# A nanobody against a *Collinsella* leucine-rich repeat protein

The target was a leucine-rich repeat domain-containing protein from *Collinsella* sp. An271.

Target sequence: MHPASSITSLDLSGCPALVSLDCSGNLIESLDLSGLPALERLDCWDNLIESLDVSACPSLWQLYCQGNRIADLTALREWLAQDGRLGAVEPQLAGEGEIEI

Starting nanobody, numbered sequentially along the chain: DVQLVESGGGLVQAGGSLRVSCAASGRIRRIAAFGWFRQAPGKEREFVAAIYRLVDTTYYADSVKGRFTISRDSAKNTVYLQMNSLKPEDTAVYYCAATRTYDIDRIPLEGEYNYWGQGTQVTVSS

Predicted complex (target, then binder):
């Protein structure tokens, strides 16, 4: 029996001063960033996210969201292409990745 | 919560080849990259090669470029180091290591590796 240590959701509403978030390697299906205007660095790779909207995070410069299930990468690719941005938004994986329960 | 176990070390003649393996278990989804390090007798441990999970990014130390290839088999959670054209200078204990830090623009620093195997001995005779 594996321990049930992976997170399926995060409530970030109490963290408006958060600058850096690393929630990678979990089972998160959605991530609401609307309460994080100060966020600079986001690592959410290897989750189950189906869409990710970073428009609420004007200070963001580092984004690693590869290994999720994001189907429409248009906005994220445009975001990454801007000067001073670091990260990866590809590849995206089917939900059959290496998930342990 | 991640365990790394190396295997495949041994004695080989100069010019020969050897493949070492690193079996990873536990919370693998938290690992950004795997690396191989080596330590020869009387020397400091040095970087050999690294491979990132989820992207096609690898790095090699200058001393092994063109001779060593790092690869992985995600179905088996195993990382390999294929060592060709071996020289006596390659004699060392080879360590597998894993880091949670994702920064694909550079070689992961040794201090960023959170998990280490116990090592496997590779001896290259002249």
């Amino acid at each position: 029996m594996h321990p049930a240590s992976s997170i399926t959701s995060l409530d970030l509403s109490g963290c408006p001063a958060l600058v850096s978030l690393d929630c990678s390697g979990n089972l998160i299906e959605s991530l609401d960033l609307s309460g994080l205007p100060a966020l600079e660095r986001l690592d959410c790779w290897d989750n189950l996210i189906e869409s990710l909207d970073v428009s609420a995070c004007p200070s963001l410069w580092q984004l690693y969201c590869q290994g999720n299930r994001i189907a429409d990468l248009t906005a994220l690719r445009e975001w990454l292409a801007q000067d001073g941005r670091l990260g990866a938004v590809e590849p995206q994986l089917a939900g059959e990745g290496e998930i342990e329960i | 919560d991640v365990q790394l176990v190396e295997s495949g070390g041994g004695l080989v003649q100069a010019g020969g080849s050897l493949r070492v393996s690193c079996a990873a278990s536990g919370r693998i989804r938290r690992i950004a990259a795997f690396g191989w390090f080596r330590q020869a007798p009387g020397k400091e441990r040095e970087f050999v090669a690294a491979i990132y999970r989820l992207v096609d990014t690898t790095y090699y130390a200058d001393s092994v470029k063109g001779r060593f290839t790092i690869s992985r088999d995600s179905a088996k959670n195993t990382v390999y180091l294929q060592m060709n054209s071996l020289k006596p200078e390659d004699t060392a204990v080879y360590y597998c290591a894993a880091t949670r830090t994702y920064d694909i623009d550079r070689i992961p620093l040794e201090g960023e590796y959170n998990y280490w195997g116990q090592g496997t001995q590779v001896t290259v005779s002249s």

All structures and binding outcomes here were predicted by computer, and none was measured.

## G26P/L54I

Binder G26, in CDR1, had no lasting contact with the target, while L54, in CDR2, lay against target W45, D46, Q66 and G67. Following G26P/L54I, predicted affinity increased over that of the starting design, and the variant became the baseline.

P26 also made no stable contact. I54 kept target D46, Q66 and G67 and exchanged W45 for P91. Isoleucine branches closer to the backbone than leucine and may have fitted this patch better, though proline could also have helped by stiffening CDR1.

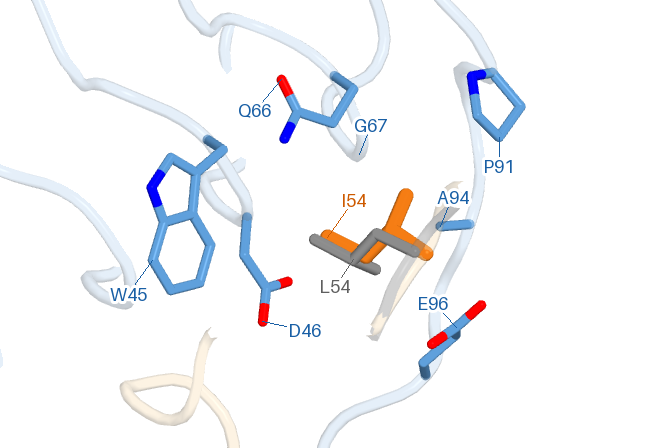
Binder L54I near target W45, D46, Q66, G67 and P91, with the old side chain gray, the new one orange and target residues blue. The close-ups each come from a single predicted structure, whose polar contacts are dashed; the text counts only contacts that most of the models share.

## Y102M/I104K

In CDR3, binder Y102 rested on target W45, Y64 and Q66 and hydrogen-bonded to Q66. Binder I104 met target Y64 through packing and a backbone hydrogen bond. Of the baseline and the Y102M/I104K variant, the better predicted binder was the baseline, by far.

The variant could not be placed reliably on the target. Replacing both hydrophobic residues with flexible ones may have loosened the loop's hold on the target's rings.

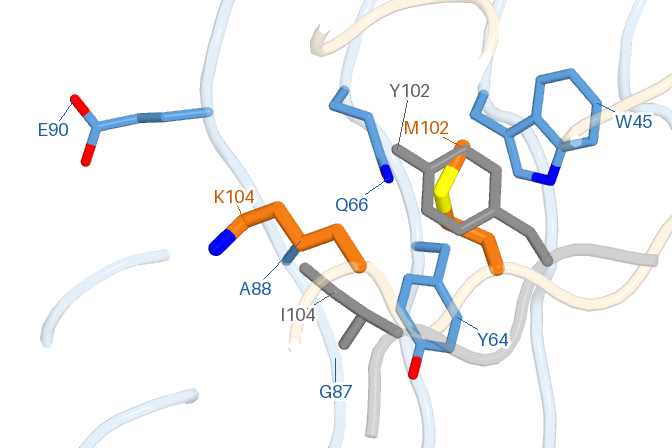
Binder Y102M/I104K near target W45, Y64, Q66, G87 and A88.

## P26Y/Y102L

Binder P26 had no regular partner, whereas Y102 covered target W45, Y64 and Q66. P26Y/Y102L yielded a much looser binder in the prediction and was dropped.

No dependable bound arrangement emerged. Leucine lacks tyrosine's ring and hydroxyl, a possible cost that could not be separated from the loss of the proline.

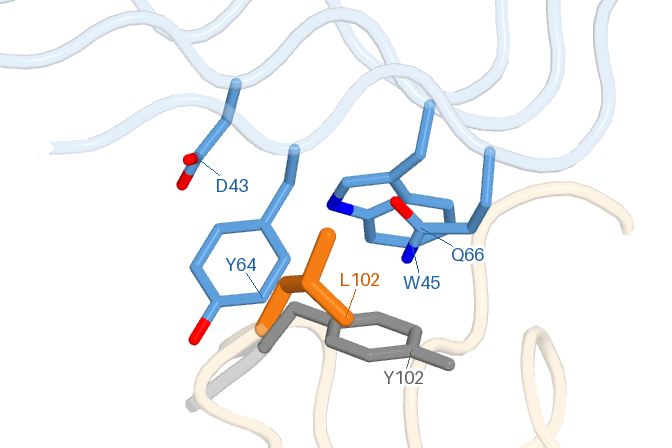
Binder Y102L, overlaid on the earlier pose, beside target W45, Y64 and Q66.

## D103E/I104T

Binder D103 only grazed target Y64 and L86, and binder I104 lay against Y64. The D103E/I104T variant was expected to bind far worse than the baseline, which stood.

Its position on the target was uncertain. Threonine offers less nonpolar surface to an aromatic ring, but the longer acid next to it may also have disturbed the loop.

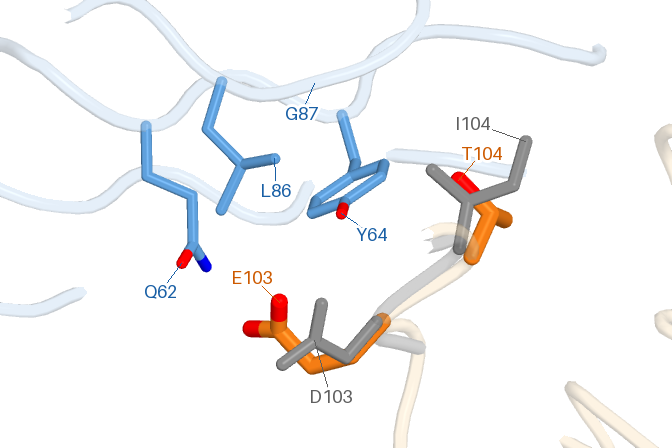
Binder D103E/I104T, overlaid on the earlier pose, near target Q62, Y64, L86 and G87.

## R30G/I104K

Binder R30, in CDR1, touched target G25 and hydrogen-bonded to the backbone of S24, while binder I104 still engaged target Y64. Following R30G/I104K, computed affinity rose greatly, and both changes entered the baseline.

The nanobody shifted on the target. G30 made a backbone hydrogen bond to target D46, and K104 reached target A88. Binder Y102 lost its hydrogen bond to target Q66, and binder D105 left target L86. Glycine's small size and backbone freedom plausibly let CDR1 settle against D46, although neither change was tested alone.

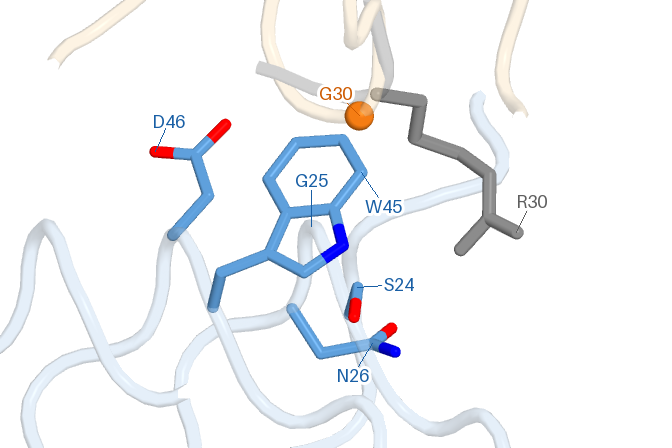
Binder R30G near target S24, G25, N26, W45 and D46.

## P26G/T57I/Y102M

Binder P26 now brushed target M1, T57 in CDR2 had no persistent contact, and Y102 lay on target W45, Y64 and Q66. Of the baseline and the P26G/T57I/Y102M variant, the better predicted binder was the variant, and all three changes were carried forward.

Neither G26 nor I57 held the target, and M102 kept target W45 and Y64 without Q66. Elsewhere, binder R27 gained hydrogen bonds to target N26 and the G25 backbone, and binder R29 gained packing against target D46. Pliable methionine may have covered the rings while allowing CDR1 a closer fit. M102 and K104 had fared badly together in a design that retained R30, so their value apparently depended on the rest of the binder.

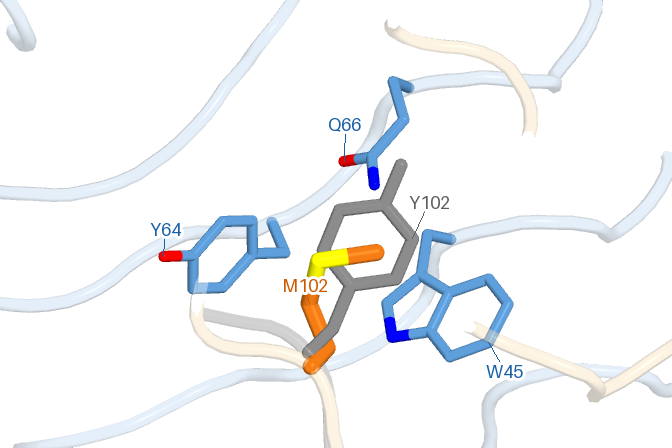
Binder Y102M beside target W45, Y64 and Q66.

## G30R/M102Y

Binder G30 had a backbone hydrogen bond to target D46, and M102 covered target W45 and Y64. G30R/M102Y, which restored both starting residues, yielded a far looser predicted binder and was set aside.

No trustworthy complex was obtained. An arginine at position 30 may have obstructed the approach to D46 that glycine allowed, with tyrosine possibly adding a cost of its own.

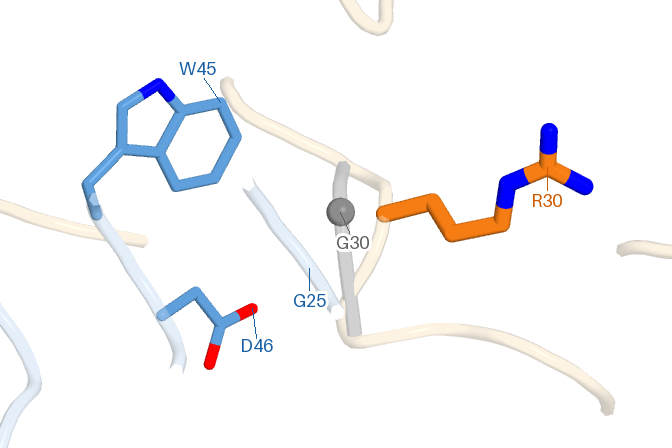
Binder G30R, overlaid on the earlier pose, near target G25, W45 and D46.

## R27Q/V55T

Binder R27 hydrogen-bonded to target G25 and N26, and V55, in CDR2, leaned on target Q66. The R27Q/V55T variant was modelled as binding much worse, leaving the baseline unchanged.

Q27 bonded to target S5 instead, and T55 only skimmed target Q66, E90 and P91. Glutamine lacks arginine's reach and charge, and threonine puts a hydroxyl where valine has a methyl group. Either difference could have weakened the interface.

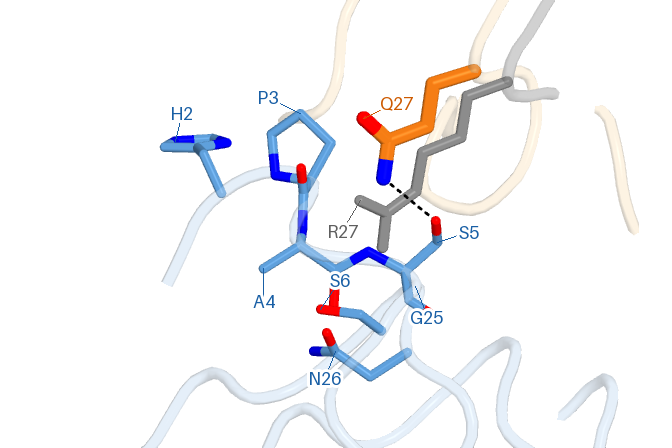
Binder R27Q near target S5, S6, G25 and N26.

## R27S/M102W

Binder R27 reached target G25 and N26, while M102 sat against target W45 and Y64. Following R27S/M102W, predicted affinity fell sharply, and the baseline was kept.

The binding geometry was left unresolved. Serine was probably too short to reproduce arginine's hydrogen bonds, and a rigid indole may have crowded the target's rings.

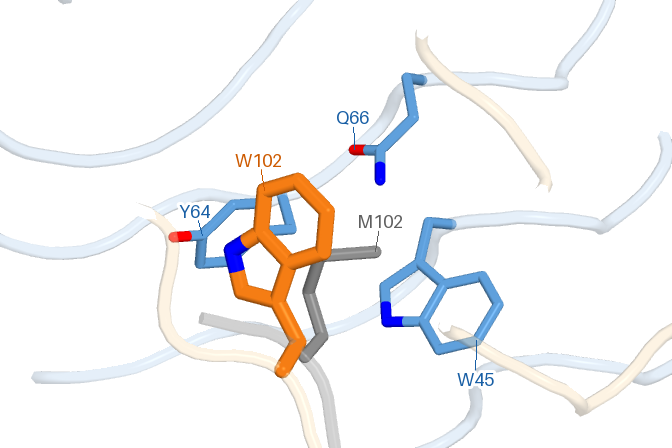
Binder M102W, overlaid on the earlier pose, beside target W45, Y64 and Q66.

## R27Q/K104R

Binder R27 held target G25 and N26. In this baseline, binder K104 lay along target Y64 and A88, with a backbone hydrogen bond to Y64 and another bond to the G87 backbone. Between the baseline and R27Q/K104R, the prediction strongly favored the baseline.

The variant had no well-defined placement. Arginine preserved the charge at 104, but its broad tip may not have fitted as lysine's did. R27Q, shared with an earlier losing design, was also a plausible cause.

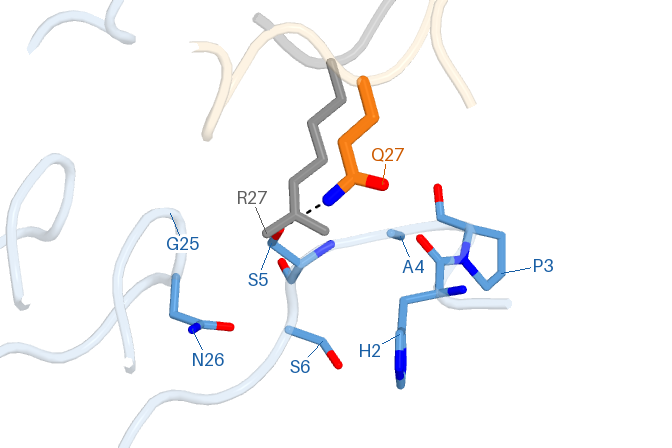
Binder R27Q with target S5, S6, G25 and N26.

## V55L/M102Y/R106S

Binder V55 touched target Q66, M102 touched target W45 and Y64, and R106, in CDR3, had no consistent partner. V55L/M102Y/R106S yielded a much looser computed binder and was not retained.

L55 made only glancing contact with target E90 and P91, and S106 stayed unengaged. Y102 kept both rings and hydrogen-bonded to target Q66, but binder K104 lost its packing and backbone bond to target Y64. The added hydrogen bond apparently did not repay the losses around it.

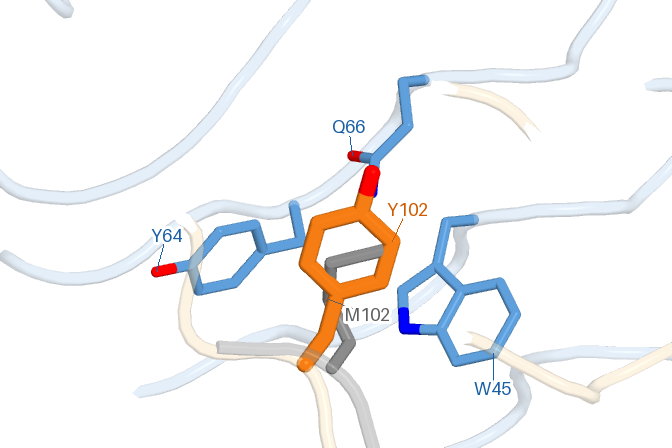
Binder M102Y beside target W45, Y64 and Q66.

## I31T/M102Y

Binder I31, in CDR1, lightly contacted target W45, which binder M102 also covered along with target Y64. The I31T/M102Y variant was predicted to bind far worse, and the baseline remained.

No reliable contacts were available to explain this. A polar residue at 31 might have altered the shape of CDR1, or tyrosine might have suited this background poorly.

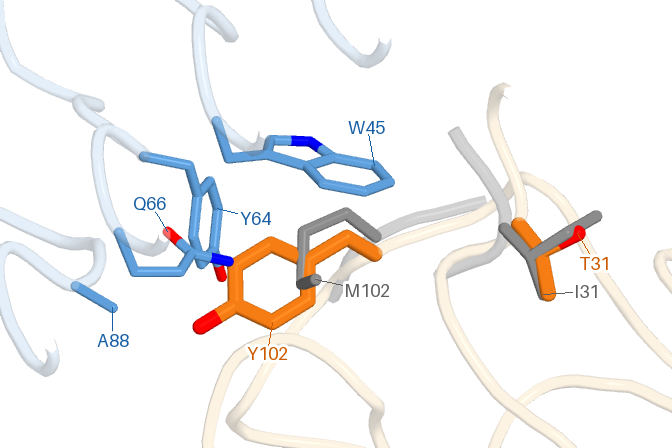
Binder I31T/M102Y, overlaid on the earlier pose, near target W45, Y64, Q66 and A88.

## I54L/M102Y

Binder I54 nestled among target W45, D46, Q66, G67 and P91, and M102 met target W45 and Y64. Following I54L/M102Y, expected affinity dropped steeply, and neither change was kept.

The modelled complex was too uncertain to interpret. Both original residues touched target W45, so changing their shapes together may have spoiled the fit around that ring.

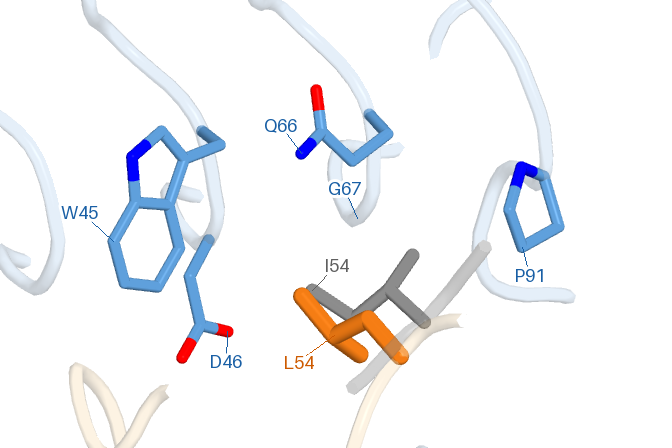
Binder I54L among target W45, D46, Q66, G67 and P91.

## G30Y/R53Q

Binder G30 and R53 both engaged target D46, the first by a backbone hydrogen bond and the second, from CDR2, by a salt bridge. Of the baseline and G30Y/R53Q, the baseline was by far the better predicted binder.

The variant found no convincing seat. Neutral glutamine cannot form a salt bridge, and tyrosine adds bulk where glycine had none, so both links to D46 may have suffered.

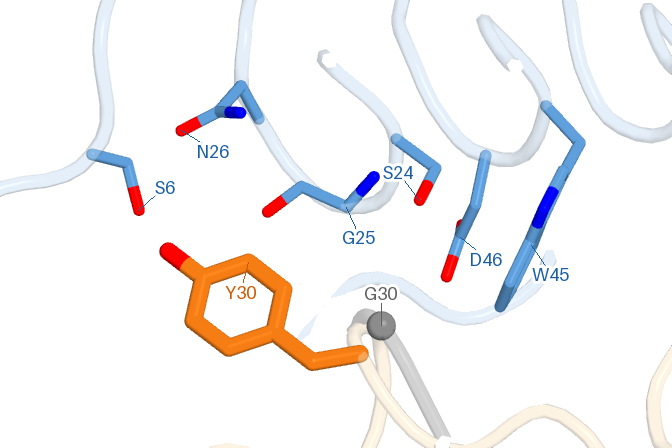
Binder G30Y, overlaid on the earlier pose, near target S24, G25, N26, W45 and D46.

## G30I/I54L

Binder G30 bonded to target D46, and I54 occupied the patch running from target W45 to P91. G30I/I54L yielded a far looser binder in the prediction and was discarded.

Its orientation on the target remained in doubt. A β-branched residue at 30 restricts the backbone and may have prevented the bond to D46, although leucine at 54 could have shared the blame.

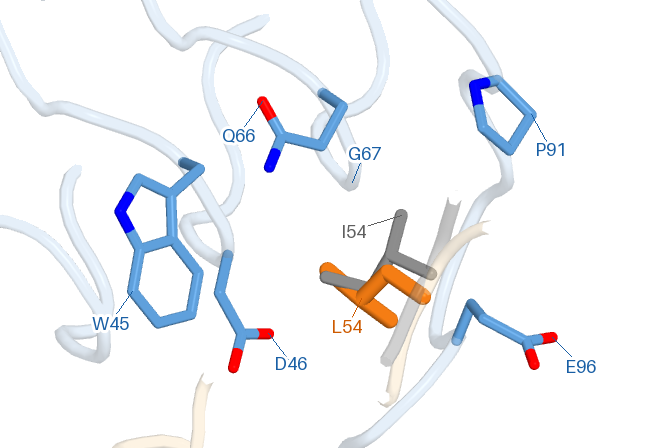
Binder I54L, overlaid on the earlier pose, near target W45, D46, Q66, G67 and P91.

## M102Y/K104P

Binder M102 rested on target W45 and Y64, and K104 engaged target Y64, G87 and A88. The M102Y/K104P variant was computed to bind much worse, so the baseline stayed.

Y102 met target W45, Y64 and Q66 and hydrogen-bonded to Q66, but P104 scarcely reached Y64. Binder R27 lost its bond to target N26, and binder V55 came away from target Q66. Proline has no backbone NH or side-chain donor and constrains the loop, which probably cost the hydrogen bonds at 104.

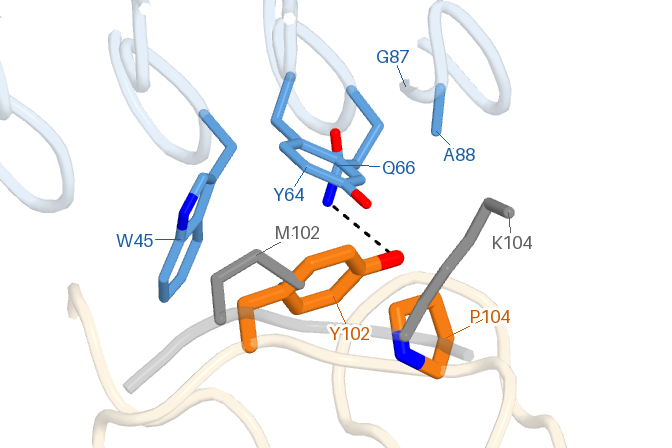
Binder M102Y/K104P near target W45, Y64, Q66, G87 and A88.

## A32L/K104Y

Binder A32, in CDR1, sat against target W45, while K104 spanned target Y64, G87 and A88. Following A32L/K104Y, predicted affinity decreased greatly from the baseline, and the design was dropped.

L32 still touched W45. Y104 lay on target Y64 and hydrogen-bonded to Q66, but lacked the backbone bond to Y64 and the contacts with G87 and A88. Binder R27 again lost target N26, suggesting that the added bulk had disturbed the wider fit.

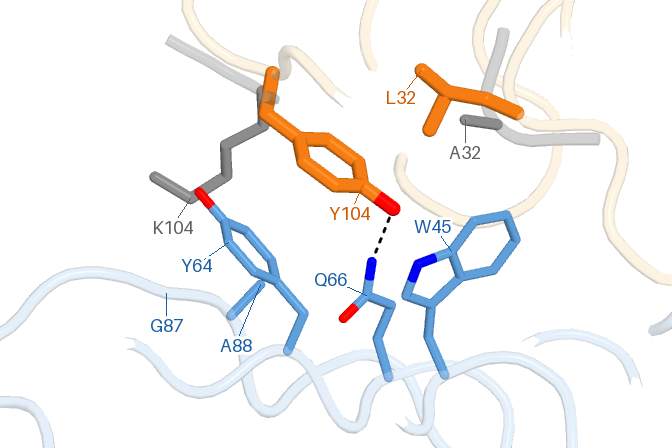
Binder A32L/K104Y near target W45, Y64, Q66, G87 and A88.

## R30G/L54I/T57I/Y102M/I104K

The best design overall was the baseline established by P26G/T57I/Y102M. It differed from the start by R30G/L54I/T57I/Y102M/I104K and was predicted to bind far better, with moderate confidence in the modelled interface.

Final sequence: DVQLVESGGGLVQAGGSLRVSCAASGRIRGIAAFGWFRQAPGKEREFVAAIYRIVDITYYADSVKGRFTISRDSAKNTVYLQMNSLKPEDTAVYYCAATRTMDKDRIPLEGEYNYWGQGTQVTVSS

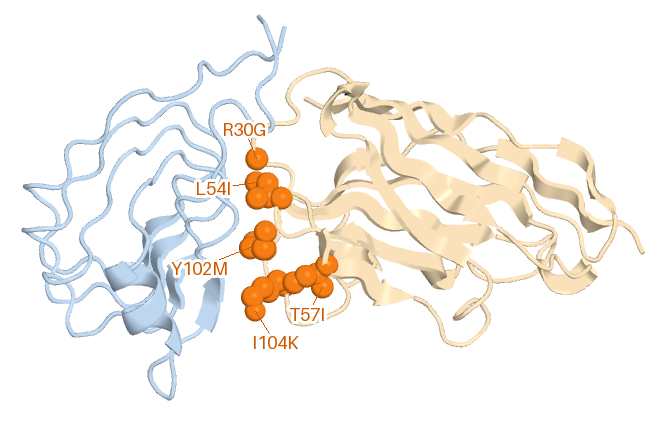
The final complex, with the target pale blue, the binder pale orange and side chains that differ from the start as orange spheres.

## What the predictions favored

The predictions favored a binder that surrounded target D46 with polar partners. Binder R29 and R53 formed salt bridges to it, and G30 added a backbone hydrogen bond. R29, which was never varied, also bonded to the backbones of target N26 and D46, while a long hydrogen-bond donor, binder R27, held target G25 and N26.

Around target W45 and Y64, the preference was for nonpolar side chains of modest bulk: binder A32, β-branched I54 and flexible M102, with V55 against target Q66. Lysine at binder 104 offered an aliphatic stem for target Y64 and A88, together with hydrogen bonds to Y64 and G87. Binder I57 had no evident role at the interface.

In this final background, the predictions argued against bulk at binder 30 or 32, shorter neutral residues in place of R27 or R53, leucine at 54, aromatic rings at 102, and the tested replacements of V55 and K104. Every change came with at least one other, so these preferences were inferred from combinations. Preserving the contacts of all three loops together appeared to matter more than gaining a hydrogen bond to target Q66.